Side-chain chemistry of a minibinder against fatty acid-binding protein 5

The target was fatty acid-binding protein 5: MAIDAFLGKWCLISSEGFDEYMKELGVGMAMRKMGSMAKPDVYIIKDGDTITVKTESTFKTSQFSFKLGEKFEENTLDGRKTQTLVSLKDDGSLIQEQEWDGKKTIITRKLVDGQLVVECDMNGIKCVRVYQKA

The starting binder was an 86-residue minibinder: MTMEEFLDTLSLDKLRRALEIARKYARLVEEGSEEAADDFVAELFDLFEDDGNEVAFGIVEFALGNKNGFEKLIREVERAIRRAEQ

This is the structural model for those sequences.
Amino acid sequence: MAIDAFLGKWCLISSEGFDEYMKELGVGMAMRKMGSMAKPDVYIIKDGDTITVKTESTFKTSQFSFKLGEKFEENTLDGRKTQTLVSLKDDGSLIQEQEWDGKKTIITRKLVDGQLVVECDMNGIKCVRVYQKA
Amino acid sequence: MTMEEFLDTLSLDKLRRALEIARKYARLVEEGSEEAADDFVAELFDLFEDDGNEVAFGIVEFALGNKNGFEKLIREVERAIRRAEQ
Repeated sequence: MAIDAFLGKWCLISSEGFDEYMKELGVGMAMRKMGSMAKPDVYIIKDGDTITVKTESTFKTSQFSFKLGEKFEENTLDGRKTQTLVSLKDDGSLIQEQEWDGKKTIITRKLVDGQLVVECDMNGIKCVRVYQKA
Repeated sequence: MTMEEFLDTLSLDKLRRALEIARKYARLVEEGSEEAADDFVAELFDLFEDDGNEVAFGIVEFALGNKNGFEKLIREVERAIRRAEQ
């Protein structure tokens, strides 16, 4: 199953463009500083049809759960309340679409040479964060 | 590392000053003031400049990144001060 390849523990190894992406989202300076300094572990877990993405750092743990193809309300780490849809593309990419206040951002997760590549796009402002399987 | 273990590594002077800063901004940040959140971050990074960025980061992450984070931080710092005064 294509989603099974994403399961496991992922450790951040590189980040480019994250501050610019967060600024485009409307994230304030304080939260952008925190986001840029964070080096979270990401766990992707499946239980039946439910997928959980858990983000863990020293003093913060957060998570969200969903079923592929079913819209849900997400309380994002940066404080937005979004209508979110997560789906799989035929090429195996995991696409997360977040909509709020008439705005939209797209987060694309791909597996490249055993690494998790996360591309975030808001109005053409792009961020790439790469994780290694732990 | 727990917040308790983390705070126990800090000097009593730094703990008291961190408590003062947290109390100063708690209500405003809880009410949604982005400016207050920015000021809170700036003051904490300034306070802990000589201790390393990861110290200020940990405290800010706890306060801003968790539900009721300021209330919880204030309580933890108060406990740490009491431990240090014994």

Every structure and every effect on binding described here came from computation, and none was measured.

1. Mutating binder phenylalanine 6 to leucine and aspartate 38 to asparagine was predicted to destabilize the complex greatly. In the starting design, Phe6 in helix 1 lay against target Phe59, while Asp38 in helix 3 touched target Met29 and hydrogen-bonded to the backbone of Ala30. The mutant could not be placed reliably, so neither mutation could be blamed alone. The starting design remained the current lead.

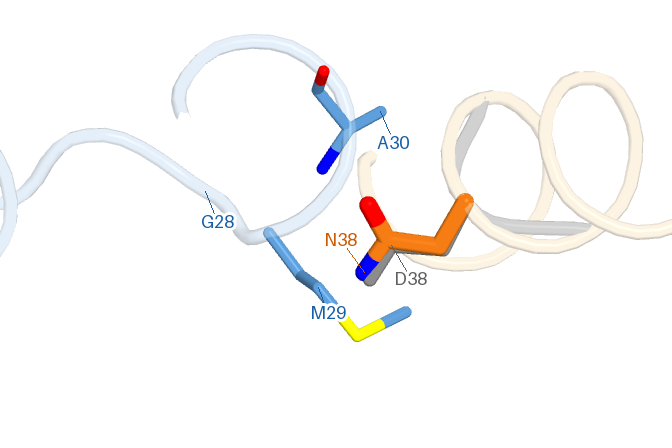
Aspartate 38 to asparagine, overlaid on the earlier pose near target Gly28, Met29 and Ala30, with the old side chain gray, the new one orange and target residues blue. The close-ups each come from a single predicted structure, whose polar contacts are dashed; the description keeps to bonds found in a majority of the models.

2. With glutamate 34 changed to methionine, the binder scored far above the starting design and became the current lead. This helix 3 glutamate had only grazed target Gly28, whereas methionine rested on the target loop at Gly79, which probably suited a flexible, uncharged side chain. Binder Asp38 also exchanged its packing on target Met29 for Gly28 and Met31, and gained a hydrogen bond to the Met31 backbone.

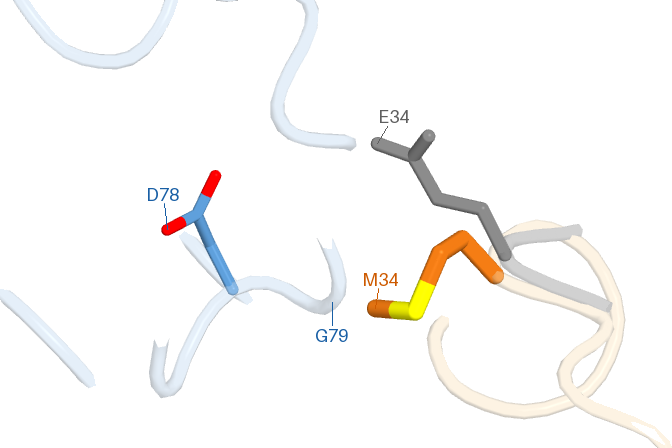
Glutamate 34 to methionine near target Asp78 and Gly79, with the old binder overlaid on the new pose.

3. Changing binder valine 41 to isoleucine left predicted stability about the same, and valine was kept. From helix 3, Val41 met target Ala30 and Met34. The larger isoleucine also reached target Met31, but binder Asp38 and Leu64 lost their packing against that residue, so the extra carbon may merely have redistributed contact.

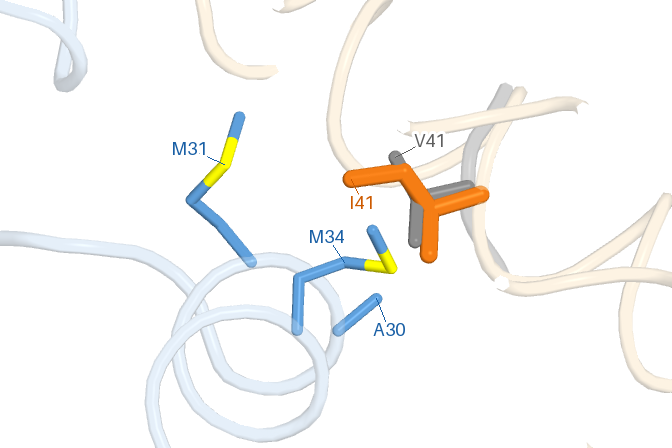
Valine 41 to isoleucine beside target Ala30, Met31 and Met34.

4. The mutation of binder glutamate 61 to methionine scored far below the current lead. Glu61, in helix 4, had hydrogen-bonded to target Ser57 and lain along Lys60. Methionine turned to target Met34 instead, and binder Asn66 lost its hydrogen bond to the backbone of target Phe59. A hydrophobic contact apparently could not replace this polar arrangement.

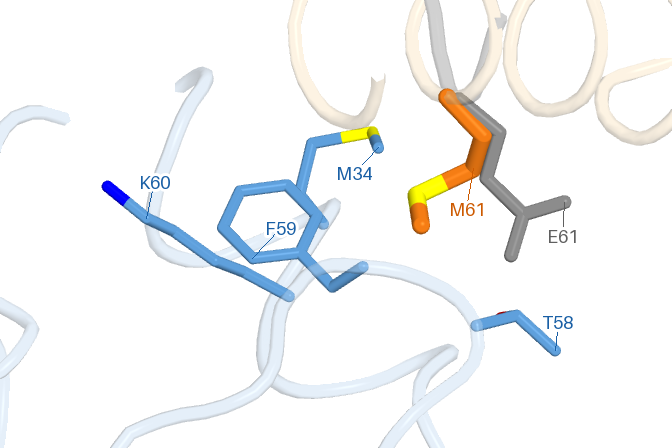
Glutamate 61 to methionine near target Met34, Phe59 and Lys60, with the old binder overlaid on the new pose.

5. A mutant combining phenylalanine 6 to leucine with asparagine 53 to aspartate scored about level with the current lead and was not retained. Leu6 still touched target Phe59, and position 53 in helix 4 traded contact with target Met37 for a salt bridge to Lys33. The tolerance of leucine here suggested that losing Asp38 had been the main problem in mutant 1.

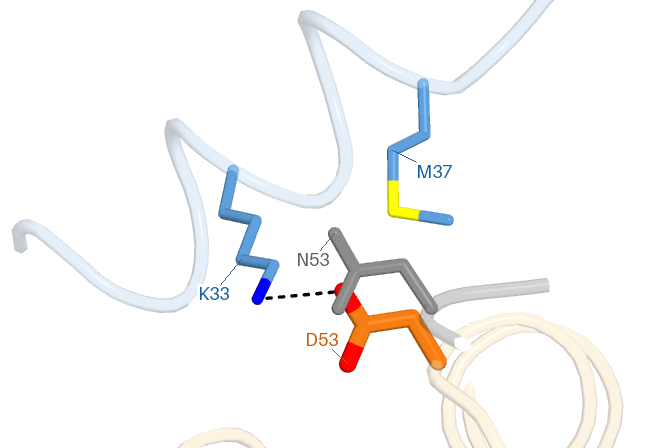
Asparagine 53 to aspartate beside target Lys33 and Met37.

6. Changing binder phenylalanine 57 to histidine was predicted to destabilize the complex. From helix 4, the phenyl ring had covered target Met34, Met37 and Ala38, whereas histidine reached only the methionines. A smaller, more polar ring was probably a poorer match for this hydrophobic patch, even though binder Glu61 gained contact with target Phe59.

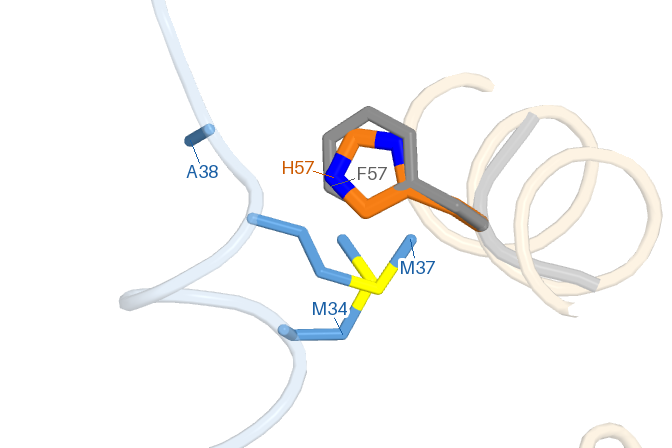
Phenylalanine 57 to histidine beside target Met34, Met37 and Ala38.

7. Mutating glutamate 61 to aspartate put the binder below the current lead. Aspartate preserved the charge, the hydrogen bond to target Ser57 and the contact with Lys60, so the contacts did not explain the result. Being one methylene shorter, it may have reached those partners with less favorable geometry.

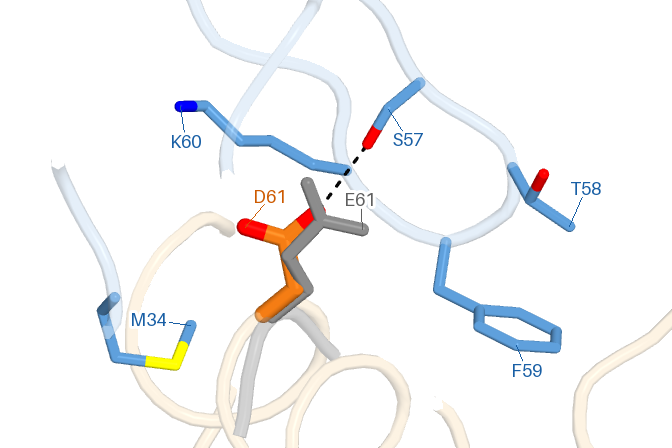
Glutamate 61 to aspartate near target Ser57, Phe59 and Lys60.

8. Together, phenylalanine 57 to leucine and glycine 65 to phenylalanine, both in binder helix 4, were predicted to destabilize the complex. Leucine only skimmed the patch that Phe57 had covered. Phe65 pressed against target Met34, Lys60 and Leu77, where glycine had made little contact, but binder Asn66 lost a hydrogen bond to the backbone of target Thr61. The effects of the two mutations could not be separated.

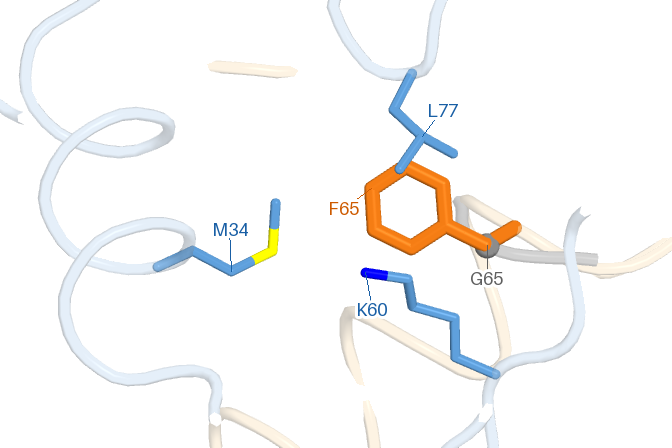
Glycine 65 to phenylalanine among target Met34, Lys60 and Leu77.

9. With methionine 34 changed to histidine, the binder scored below the current lead. Histidine stayed on target Gly79 and added a hydrogen bond to its backbone, while binder Asp38 lost its packing against target Met31. A polar group must shed water to form such a bond, and here the gain may not have repaid that cost.

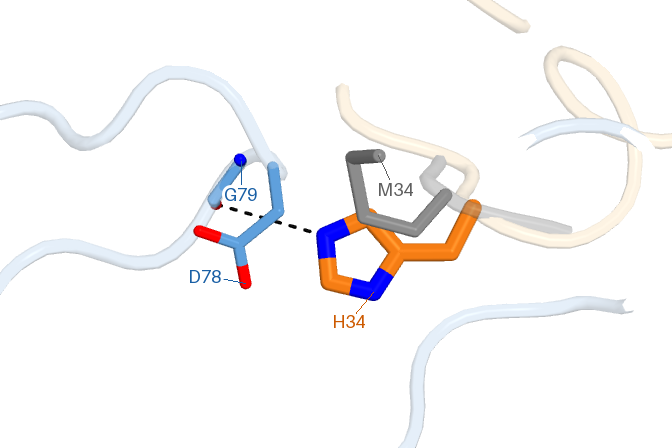
Binder methionine 34 to histidine beside target Asp78 and Gly79.

10. Pairing valine 60 to methionine with glutamate 61 to tyrosine was predicted to destabilize the complex severely. In the current lead, these helix 4 neighbors engaged target Met34 through Val60, and target Ser57 and Lys60 through Glu61. No dependable pose emerged for the mutant. The result agreed with the other substitutions of Glu61, although added bulk at position 60 could also have contributed.

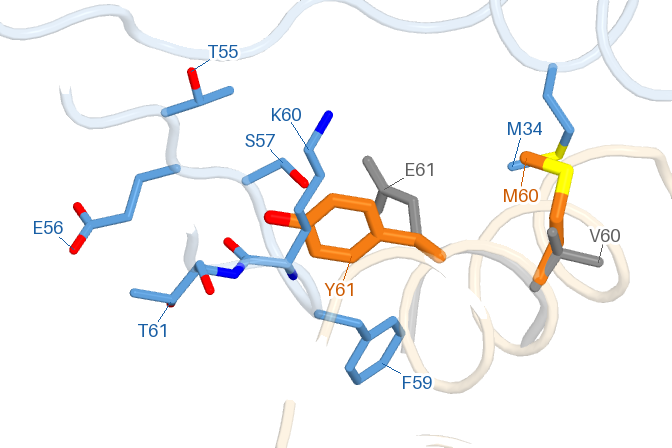
Valine 60 to methionine and glutamate 61 to tyrosine, overlaid on the earlier pose near target Met34, Ser57 and Lys60.

11. The mutant carrying alanine 42 to serine and phenylalanine 62 to glutamine scored far below the current lead. Position 42, in helix 3, just brushed target Ala30 with either side chain. Phe62, in helix 4, had rested against target Phe59, which glutamine scarcely reached. Loss of this aromatic pairing was the likelier cause, though it was not tested alone.

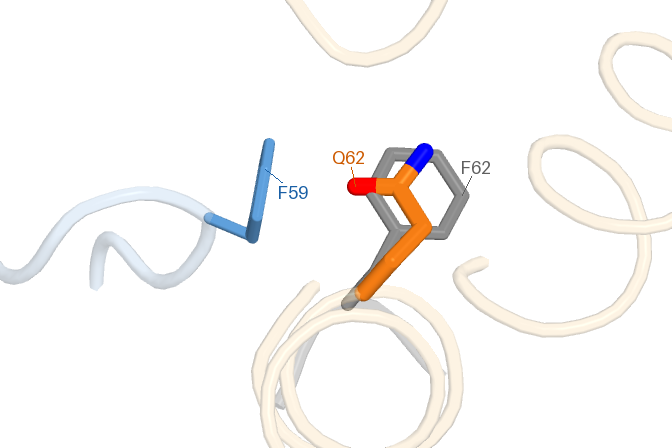
Phenylalanine 62 to glutamine beside target Phe59.

12. Mutating binder methionine 1 to isoleucine and valine 60 to glycine was predicted to stabilize the complex, and both mutations entered the current lead. The N-terminal residue remained at the fringe of target Thr58 and Phe59. Glycine gave up most of valine's contact with target Met34, which binder Leu64 now touched. Removing bulk may have let helix 4 settle differently, but the credit belonged to the pair.

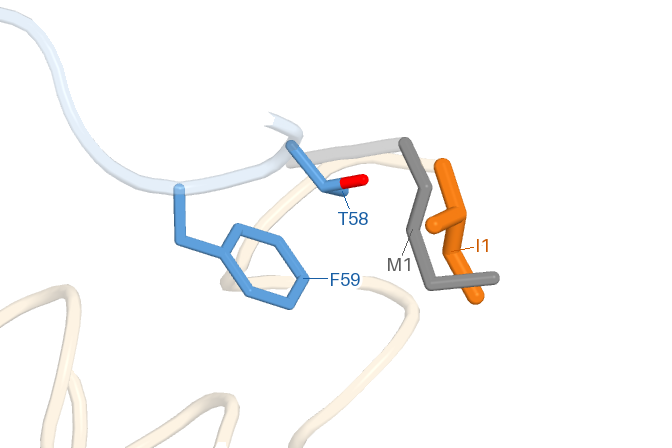
Methionine 1 to isoleucine near target Thr58 and Phe59.

13. With isoleucine 1 changed to lysine and aspartate 38 to tyrosine, the binder scored far below the current lead. Asp38 had hydrogen-bonded to the backbone of target Met29, Ala30 and Met31. These residues begin a helix, where free amide groups typically welcome a carboxylate. The mutant adopted a different pose, with Tyr38 at target Met34 and Phe59, and Lys1 made no lasting contact. Losing the helix cap probably mattered more than changing the peripheral terminus.

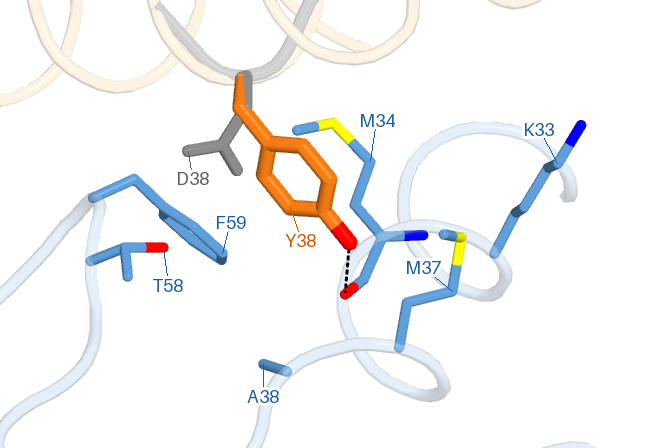
Aspartate 38 to tyrosine near target Met34 and Phe59, with the old binder overlaid on the new pose.

14. On its own, binder asparagine 53 to aspartate made little difference to predicted stability and was not carried forward. Aspartate kept asparagine's contact with target Met37 and added a salt bridge to Lys33. Charge pairs at a protein surface compete with water, which may explain why this one brought no clear benefit.

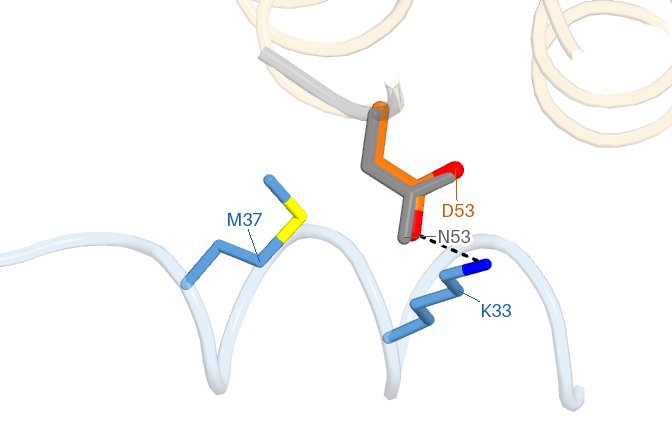
Asparagine 53 to aspartate with target Lys33 and Met37.

15. The mutation of binder alanine 37 to methionine scored above the current lead and was incorporated into it. Alanine, in helix 3, had hardly reached target Met31, whereas methionine spanned target Met31, Asp78 and Gly79, plausibly filling space between the helix and the loop. Binder Met34 also gained contact with target Arg80, and binder Glu61 formed a salt bridge with target Lys60, although binder Leu64 left target Met34.

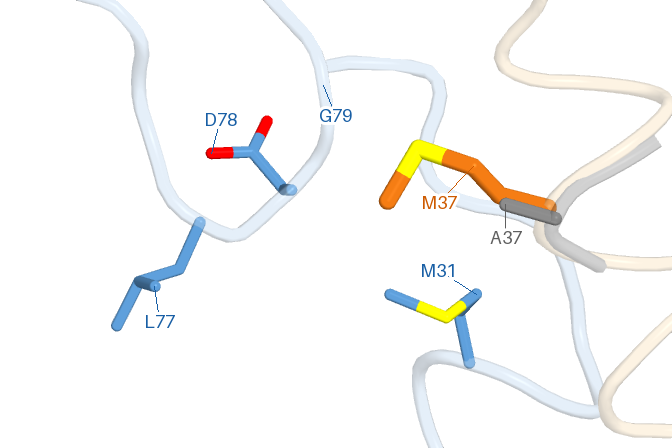
Alanine 37 to methionine among target Met31, Asp78 and Gly79.

16. Changing valine 41 to alanine left the binder roughly even with the current lead, so valine stayed. Alanine still met target Ala30 and Met31 but no longer reached target Met34. Taken with the isoleucine mutant, this suggested that the position accepted aliphatic side chains of several sizes.

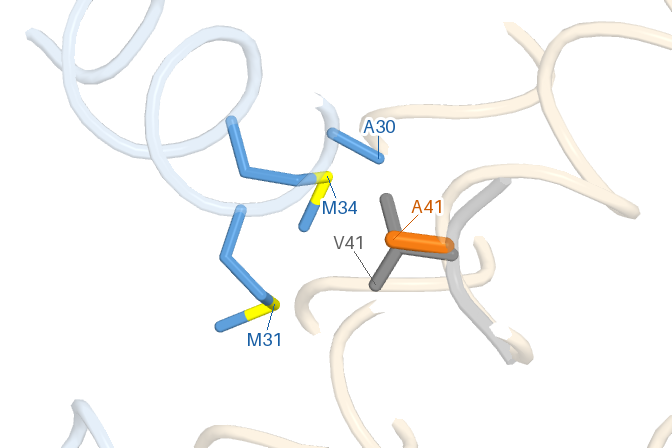
Valine 41 to alanine beside target Ala30, Met31 and Met34.

17. Combining binder phenylalanine 57 to asparagine with phenylalanine 62 to isoleucine was predicted to destabilize the complex greatly. Asn57 touched target Met34 and hydrogen-bonded to its backbone, but lost target Met37 and Ala38. Ile62 kept contact with target Phe59 and added Lys60, while binder Glu61 lost its salt bridge. Reduced coverage of the hydrophobic patch fitted the other Phe57 mutants, though either mutation could have contributed.

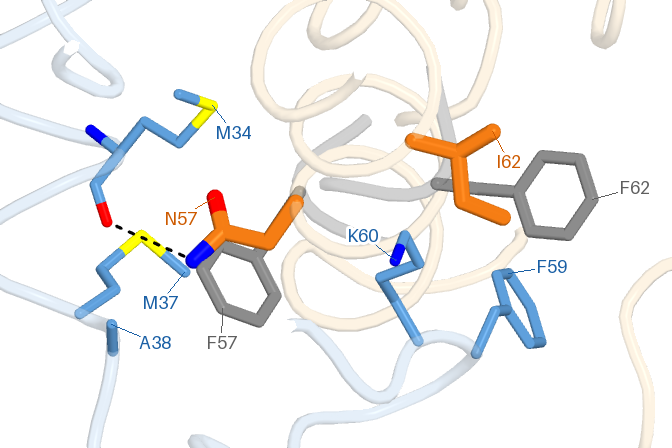
Phenylalanine 57 to asparagine and phenylalanine 62 to isoleucine near target Met34, Met37, Phe59 and Lys60.

18. Mutating aspartate 38 to glutamine placed the binder far below the current lead. The longer, neutral side chain kept the hydrogen bond to the backbone of target Met31 but lost those to Met29 and Ala30. Binder Met34 also slipped off target Val27, and the salt bridge to target Lys60 disappeared. Polarity alone seemed insufficient to cap this helix well.

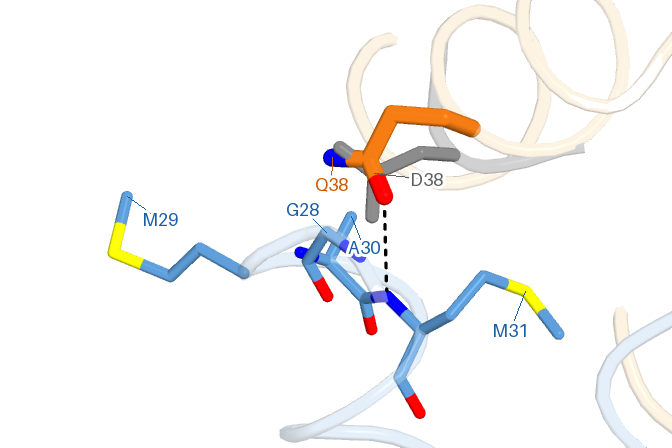
Aspartate 38 to glutamine beside target Gly28, Met29, Ala30 and Met31.

19. Changing binder aspartate 38 to phenylalanine was predicted to destabilize the complex sharply. A phenyl ring cannot accept the backbone hydrogen bonds that aspartate did, and the binder took another pose, with Phe38 against target Met34, Met37, Thr58 and Phe59. As with tyrosine, the shift suggested that Asp38 helped to set the orientation of the whole binder.

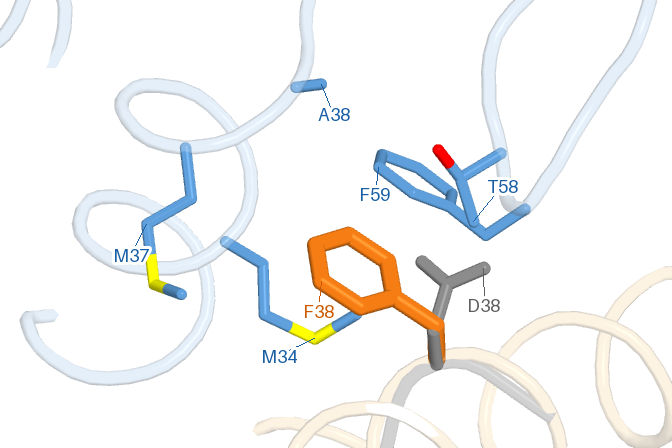
Aspartate 38 to phenylalanine near target Met34, Met37 and Phe59, with the old binder overlaid on the new pose.

The best design overall was mutant 15, which carried methionine 1 to isoleucine, glutamate 34 to methionine, alanine 37 to methionine and valine 60 to glycine. It scored far above the starting design, and its interface was predicted with confidence.

Its sequence was: ITMEEFLDTLSLDKLRRALEIARKYARLVEEGSMEAMDDFVAELFDLFEDDGNEVAFGIGEFALGNKNGFEKLIREVERAIRRAEQ

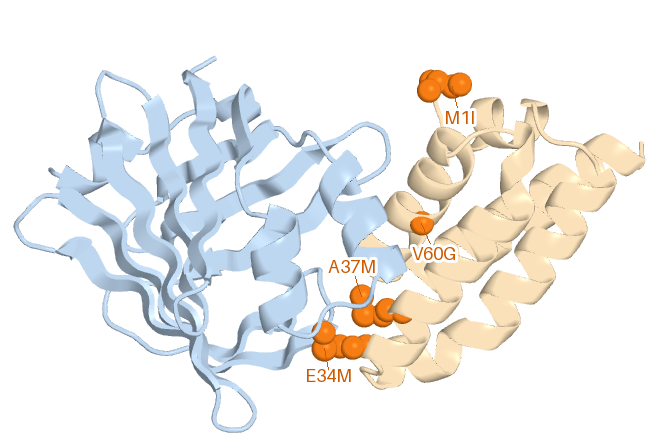
The final complex, with the target pale blue, the binder pale orange and the side chains that differ from the start shown as orange spheres.

Against this target, the predictions favored two precisely fitted polar anchors amid hydrophobic packing. Binder Asp38 capped the target helix at Met29 to Ala30 and Met31, and binder Glu61 engaged target Ser57 and Lys60. Every mutant that replaced either scored lower, even when Glu61 was merely shortened to aspartate.

Around these anchors, the predictions favored phenylalanine at binder position 57, over target Met34, Met37 and Ala38, and probably at position 62, against target Phe59, although that position was only changed in double mutants. Methionines at binder positions 34 and 37 extended the interface to the target loop around Gly79. Ile1 and Gly60 were favored as a pair, while positions 41 and 53 tolerated the substitutions tried.

The changes to avoid, according to the predictions, were a neutral or bulky residue at either anchor and smaller or more polar replacements for Phe57 and Phe62. An added hydrogen bond or salt bridge did not by itself ensure a gain in predicted stability.